# Nanobody design against Helicobacter HypA

An aspartate stands out on the helical face of HypA, a hydrogenase maturation factor from Helicobacter. The starting nanobody surrounds it with hydrogen bonds, nonpolar side chains and a salt bridge.

Target sequence: MHEYSVVAALLETCMEYLESNNATAVTSIKISIGQRANIDKTLLESAFDVLKADFPQISNAKIDIITKKLMLTCKDCGGEFHNLSNPTYPFCNGKNTQITQGRDILLESLELEIKEKK

Starting nanobody: QVQLVESGGGLVQAGGSLRLSCGASGTDRSFILWGWYRQASGKQRELVASILLSGTTNYADSVKGRFTISRDNAKNTVYLQMNSLKPEDTAVYYCKALRDDLFGVPVYWGQGTQVTVSS

Numbering runs sequentially along each chain, without an antibody scheme. All structures and outcomes here come from computation, and none has been measured.

The aspartate is target D54, met by binder L33, Y37, L47, S50, N58 and K96. Elsewhere, binder I32, L98, D100 and P106 gather around target Y4. Each mutant is made from and compared with the reference, the best design so far.

## 1. W34M

With W34M in CDR1, predicted binding is much stronger, and this mutant becomes the reference. Neither side chain keeps contact with HypA, so direct contacts do not explain the gain. The smaller methionine may let its neighbours settle differently: binder I32 now reaches target L51, and binder S50 moves its hydrogen bond from the backbone of target D54 to the side chain. Meanwhile, binder L52 leaves target E12, and binder D100 loses a hydrogen bond to target S5.

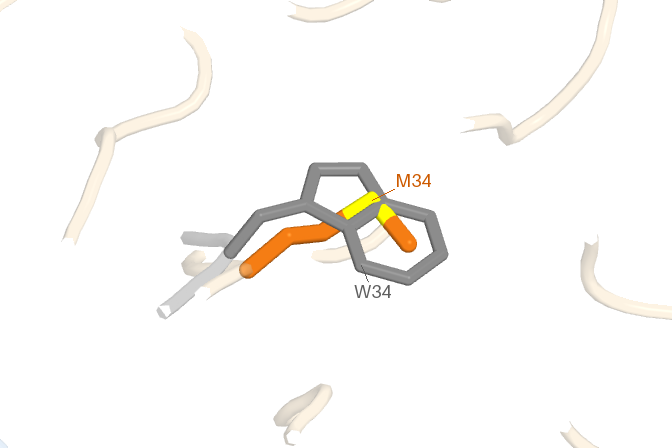
W34M, with the old side chain gray and the new one orange; target residues, blue in close-ups, are too distant to appear here. Only one of the repeated predictions is pictured each time, with dashes for its possible hydrogen bonds; only those that persist from model to model count as bonds in the text.

## 2. S54R

S54R in CDR2 is predicted to bind better and is kept. Serine donates a hydrogen bond to target E12, whereas arginine lies against that glutamate and forms a salt bridge. The complementary charge probably accounts for the gain, which comes even though binder I32 loses touch with target L51.

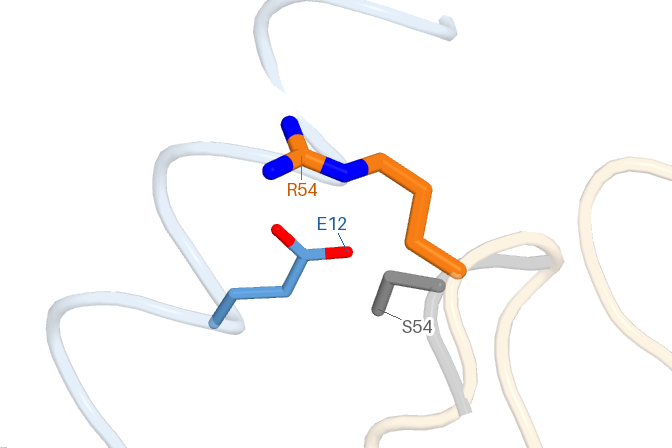
S54R beside target E12.

## 3. L52M

Predicted affinity falls sharply with L52M in CDR2, so leucine stays. It rests against the ring of target F55, while the methionine mutant cannot be placed reliably on HypA. Both residues are hydrophobic, which suggests that leucine's branched shape matters.

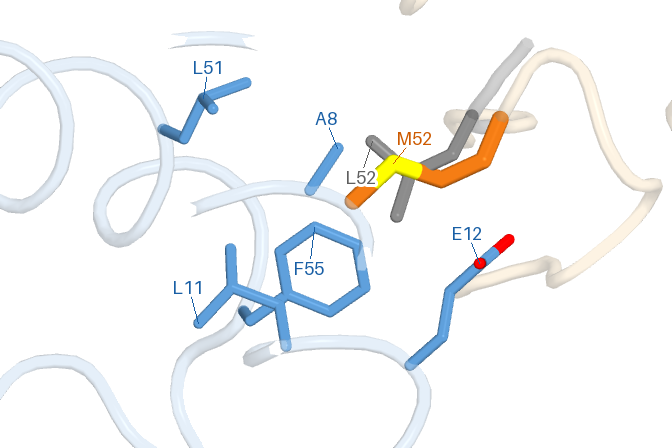
L52M among target A8, L11, E12, L51 and F55.

## 4. L52D

L52D is predicted to bind far more weakly and is discarded. No trustworthy binding arrangement emerges. Aspartate resembles leucine in outline, but burying its charge beside target F55 would probably be costly.

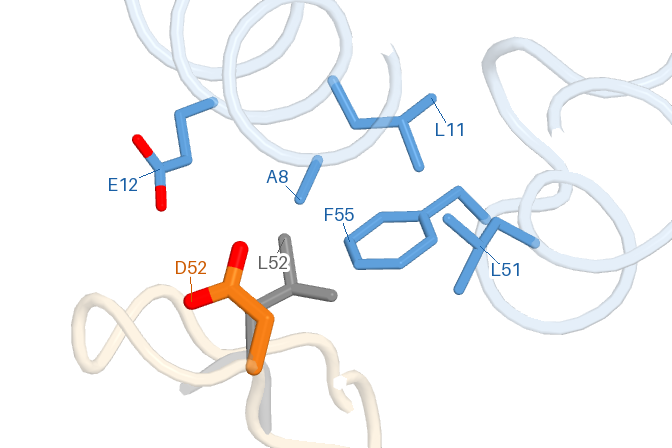
L52D laid onto the reference pose, with target A8, L11, E12, L51 and F55.

## 5. T57S and N58A

Together, T57S and N58A in CDR2 come out ahead in the prediction, and both are carried forward. Binder residue 57 stays peripheral, grazing target M15 and now F55. Alanine at 58 keeps the packing against target F55 but gives up asparagine's hydrogen bonds to target Q57 and the D54 backbone.

Binder S50 switches back to that backbone, perhaps compensating, while binder L52 gains target A8 and binder L98 loses target V50. The asparagine's polar contacts appear dispensable, though neither change can be credited alone.

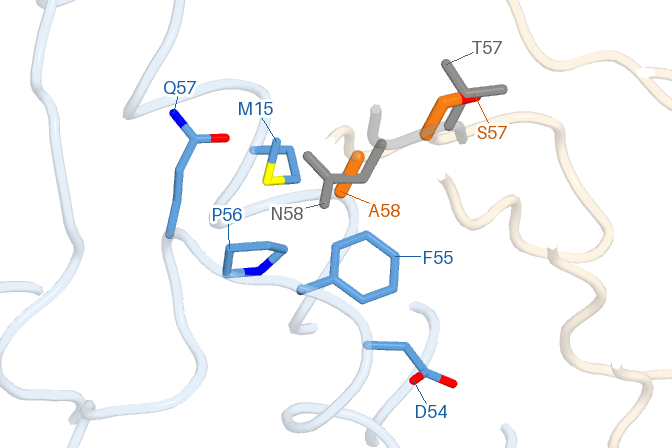
T57S and N58A with target M15, D54, F55, P56 and Q57.

## 6. I32L

I32L in CDR1 leaves predicted binding about the same, and the reference stands. Leucine preserves isoleucine's contacts with target Y4 and A8 and also reaches L51. Either branched hydrophobic residue seems to suit this spot, with no evident benefit from the added contact.

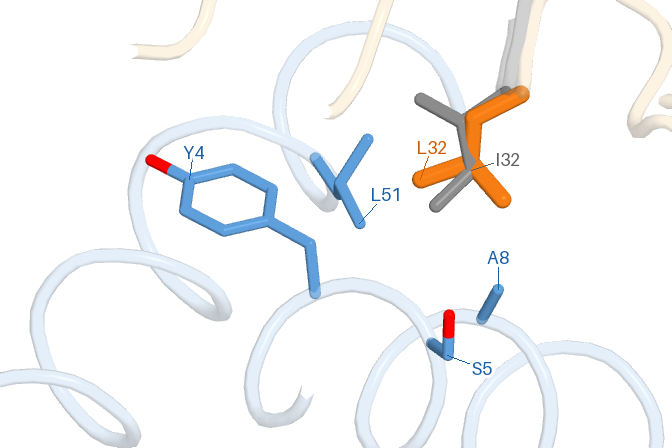
I32L near target Y4, S5, A8 and L51.

## 7. R54I and V105K

Combining R54I in CDR2 with V105K in CDR3 makes predicted binding much weaker, and neither is kept. The mutant's position on HypA is uncertain. Isoleucine cannot reproduce arginine's salt bridge to target E12, and lysine brings a charge where valine lies against target Y4. Either change could be responsible.

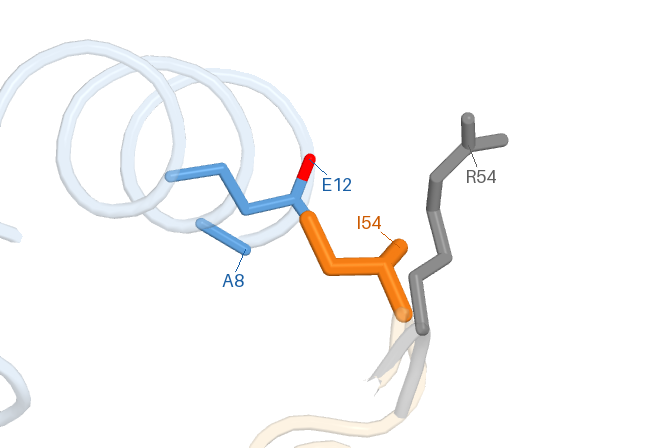
R54I overlaid on the reference pose, beside target A8 and E12.

## 8. I32P and D100E

The mutant carrying I32P in CDR1 and D100E in CDR3 is predicted to bind far worse and is set aside. The nanobody shifts, and proline loses isoleucine's hold on target Y4 and A8. Glutamate retains the hydrogen bond to the target M1 backbone and the contact with Y4, but no longer packs against M1. Proline may distort CDR1, although its effect cannot be separated from that of the longer acid.

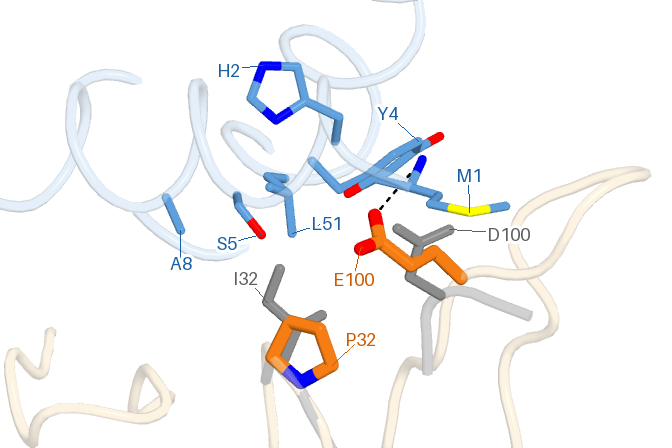
I32P and D100E with target M1, H2, Y4, S5, A8 and L51.

## 9. V105A

V105A alone comes out far behind in the prediction, leaving the reference unchanged. This CDR3 valine leans on target Y4, and with alanine there is no dependable model of the complex. Trimming the side chain may weaken support for the tyrosine in this particular sequence context.

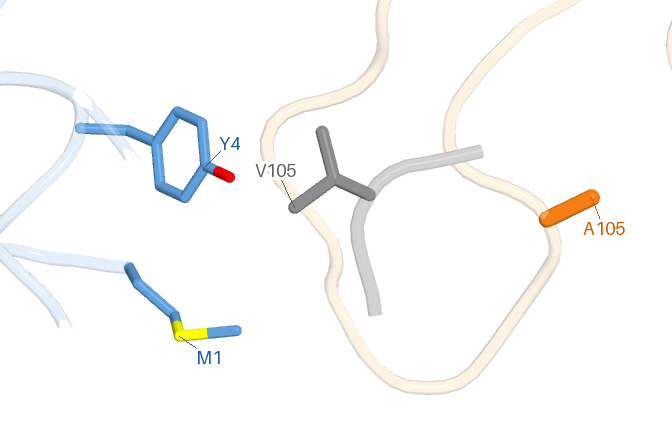
V105A laid onto the reference pose, near target M1 and Y4.

## 10. L102R

Predicted affinity is essentially unchanged by L102R, which is not adopted. Neither residue at this CDR3 position makes lasting contact with HypA, so the new charge probably stays in solvent.

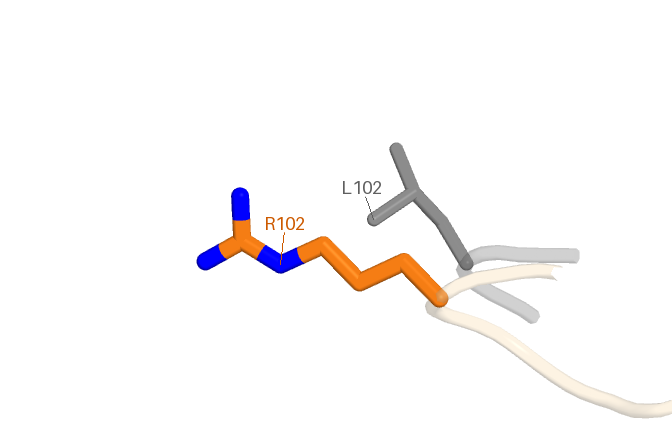
L102R, with no target residue near enough to draw.

## 11. L52P

L52P is predicted to bind much more weakly and is dropped. The reference leucine spans target A8 and F55, while the mutant has no clear placement. Proline may strain CDR2, but methionine and aspartate also fare badly here, so losing leucine's fit is the simplest shared explanation.

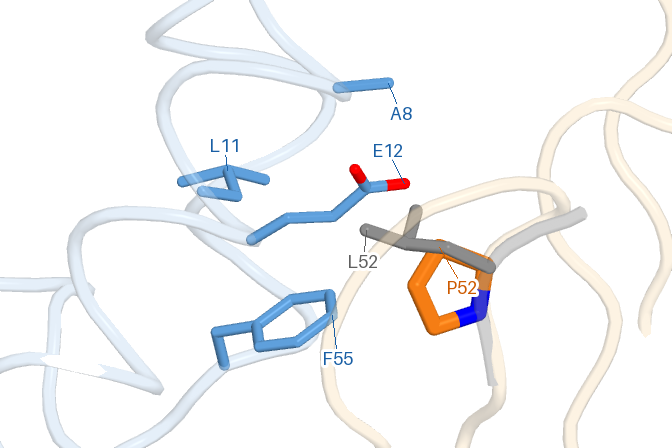
L52P superimposed on the reference pose, with target A8, L11, E12 and F55.

## 12. I32L, L102R, F103Y and V105A

With I32L in CDR1 and L102R, F103Y and V105A in CDR3, predicted affinity rises, and all four enter the reference. Binder L32 still covers target Y4 and A8, and binder A105 contacts Y4 as valine does. Binder R102 and Y103 brush target M1, where their predecessors have no stable contact, and binder D100 regains a hydrogen bond to target S5.

Individually, I32L and L102R are neutral, V105A is strongly unfavorable and F103Y is untested. The changes may cooperate to reshape CDR3 so that alanine suffices, but the gain cannot be assigned to any one of them.

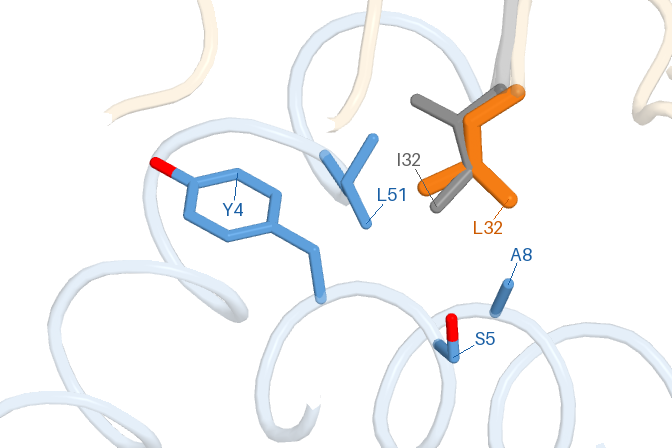
I32L with target Y4, S5, A8 and L51.

## 13. T56F and D101I

T56F in CDR2 plus D101I in CDR3 is predicted to bind far worse, and the pair is rejected. In the reference, binder T56 sits against target E12 and M15, and binder D101 shares a backbone hydrogen bond with target M1. The mutant yields no reliable complex. Phenylalanine might crowd the target helix, or isoleucine might alter the loop's backbone.

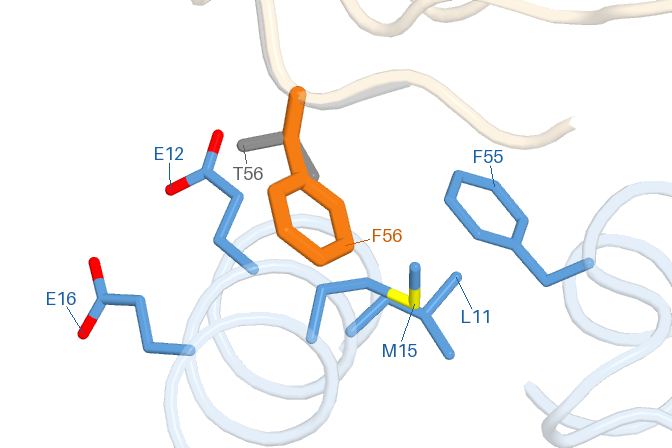
T56F laid onto the reference pose, among target L11, E12, M15, E16 and F55.

## 14. D101L and V107I

Predicted binding is far weaker with the CDR3 changes D101L and V107I, so the reference holds. The nanobody moves, and binder residue 101 trades its backbone bond to target M1 for one to target I105, packing against target V6, A9, L10 and I105. Binder residue 107 makes no steady contact in either form.

Binder L32 and L52 both lose target A8, and binder L33 loses target L51. The new leucine may favor a different hydrophobic patch at the expense of the established fit.

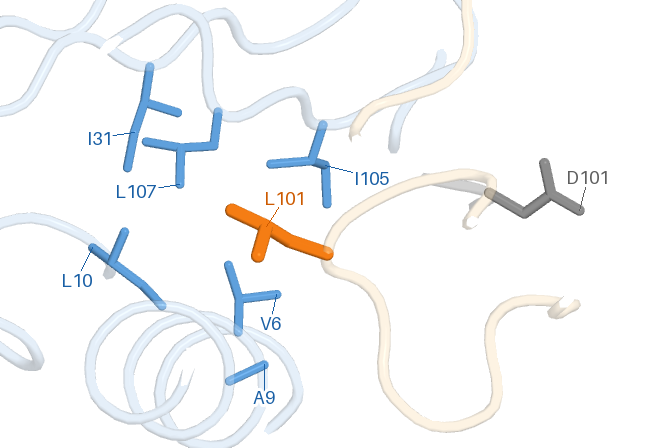
D101L, with the old binder laid onto the new pose, near target V6, A9, L10, I31, I105 and L107.

## 15. L98R

Predicted affinity falls steeply with L98R in CDR3, and leucine is retained. It nestles against target Y4 and L51, a largely nonpolar surface that probably accommodates a long, charged arginine poorly. The mutant's modelled position is too uncertain to confirm this.

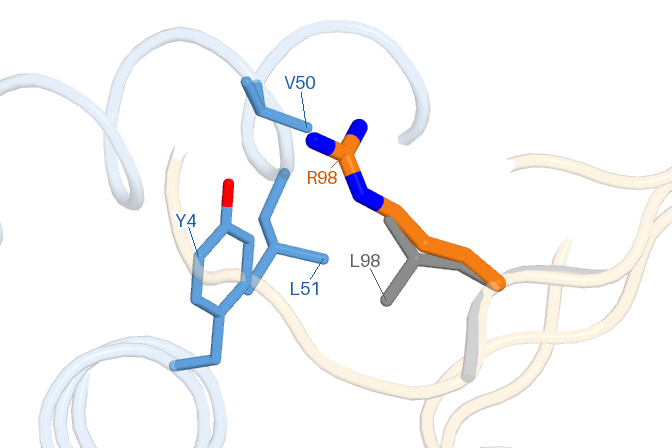
L98R overlaid on the reference pose, with target Y4, V50 and L51.

## 16. G104T

G104T in CDR3 comes out level in the prediction and is not taken up. Glycine only skims target M1, and threonine only skims target Y4, suggesting a peripheral position with room for a small side chain.

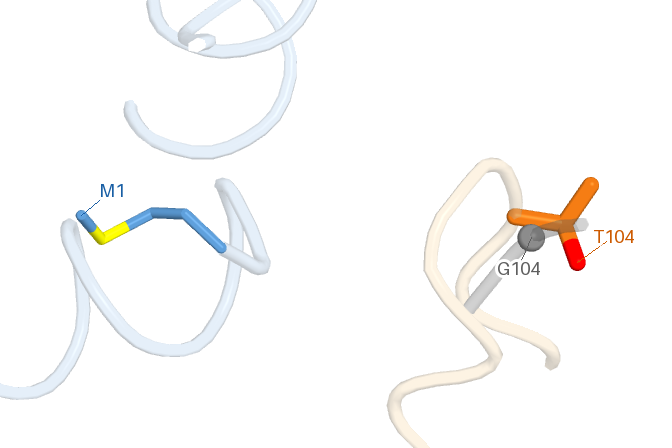
G104T near target M1.

## 17. L33I, S50V, Y59E and D100Q

The combination of L33I, S50V, Y59E and D100Q is predicted to bind much worse and is not kept. In CDR1, I33 holds target L51 but loses target D54. In CDR2, V50 touches target D54 and F55 but lacks serine's hydrogen bond to the D54 backbone, while E59 loses tyrosine's faint contact with target P56 and Q57. In CDR3, Q100 exchanges hydrogen bonds to target M1 and S5 for one to the Y4 backbone. A poorer fit around target D54 is a plausible cause, but no change is isolated.

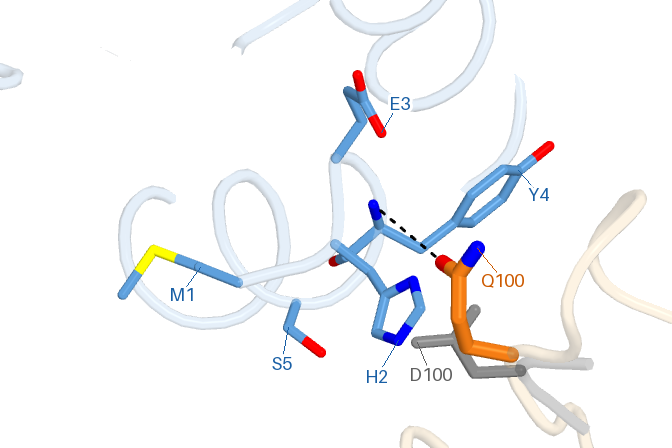
D100Q with target M1, H2, E3, Y4 and S5.

## The best design and what HypA wants

Mutant 12 is the best overall and is predicted to bind far more tightly than the start. It carries I32L, W34M, S54R, T57S, N58A, L102R, F103Y and V105A.

Final nanobody: QVQLVESGGGLVQAGGSLRLSCGASGTDRSFLLMGWYRQASGKQRELVASILLRGTSAYADSVKGRFTISRDNAKNTVYLQMNSLKPEDTAVYYCKALRDDRYGAPVYWGQGTQVTVSS

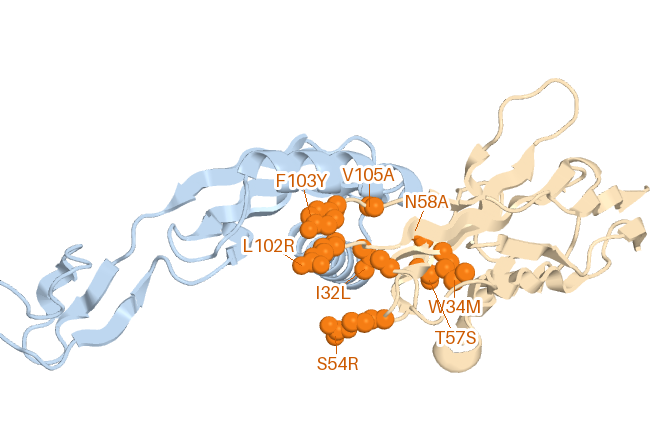
The final complex, with HypA pale blue, the nanobody pale orange and side chains that differ from the start as orange spheres.

The predictions favor closely fitted aliphatic side chains over target Y4, A8, L51 and F55. Binder L33, L52 and L98 supply them, along with leucine or isoleucine at 32. The target's acids take polar partners: binder Y37, S50 and K96 for target D54, and binder R54 for target E12. Binder D100 and D101 hydrogen-bond to the target's N-terminal residue. Alanine suffices at binder 58 alongside S57, and methionine is preferred to tryptophan at 34 despite making no steady contact.

The predictions disfavor replacing binder L52, even with methionine, or putting arginine at 98. Proline at binder 32, hydrophobic residues at 101 and loss of the S50 hydroxyl are suspect, though seen only alongside other changes. Alanine at binder 105 fares well only in combination, so it is best kept with L32, R102 and Y103.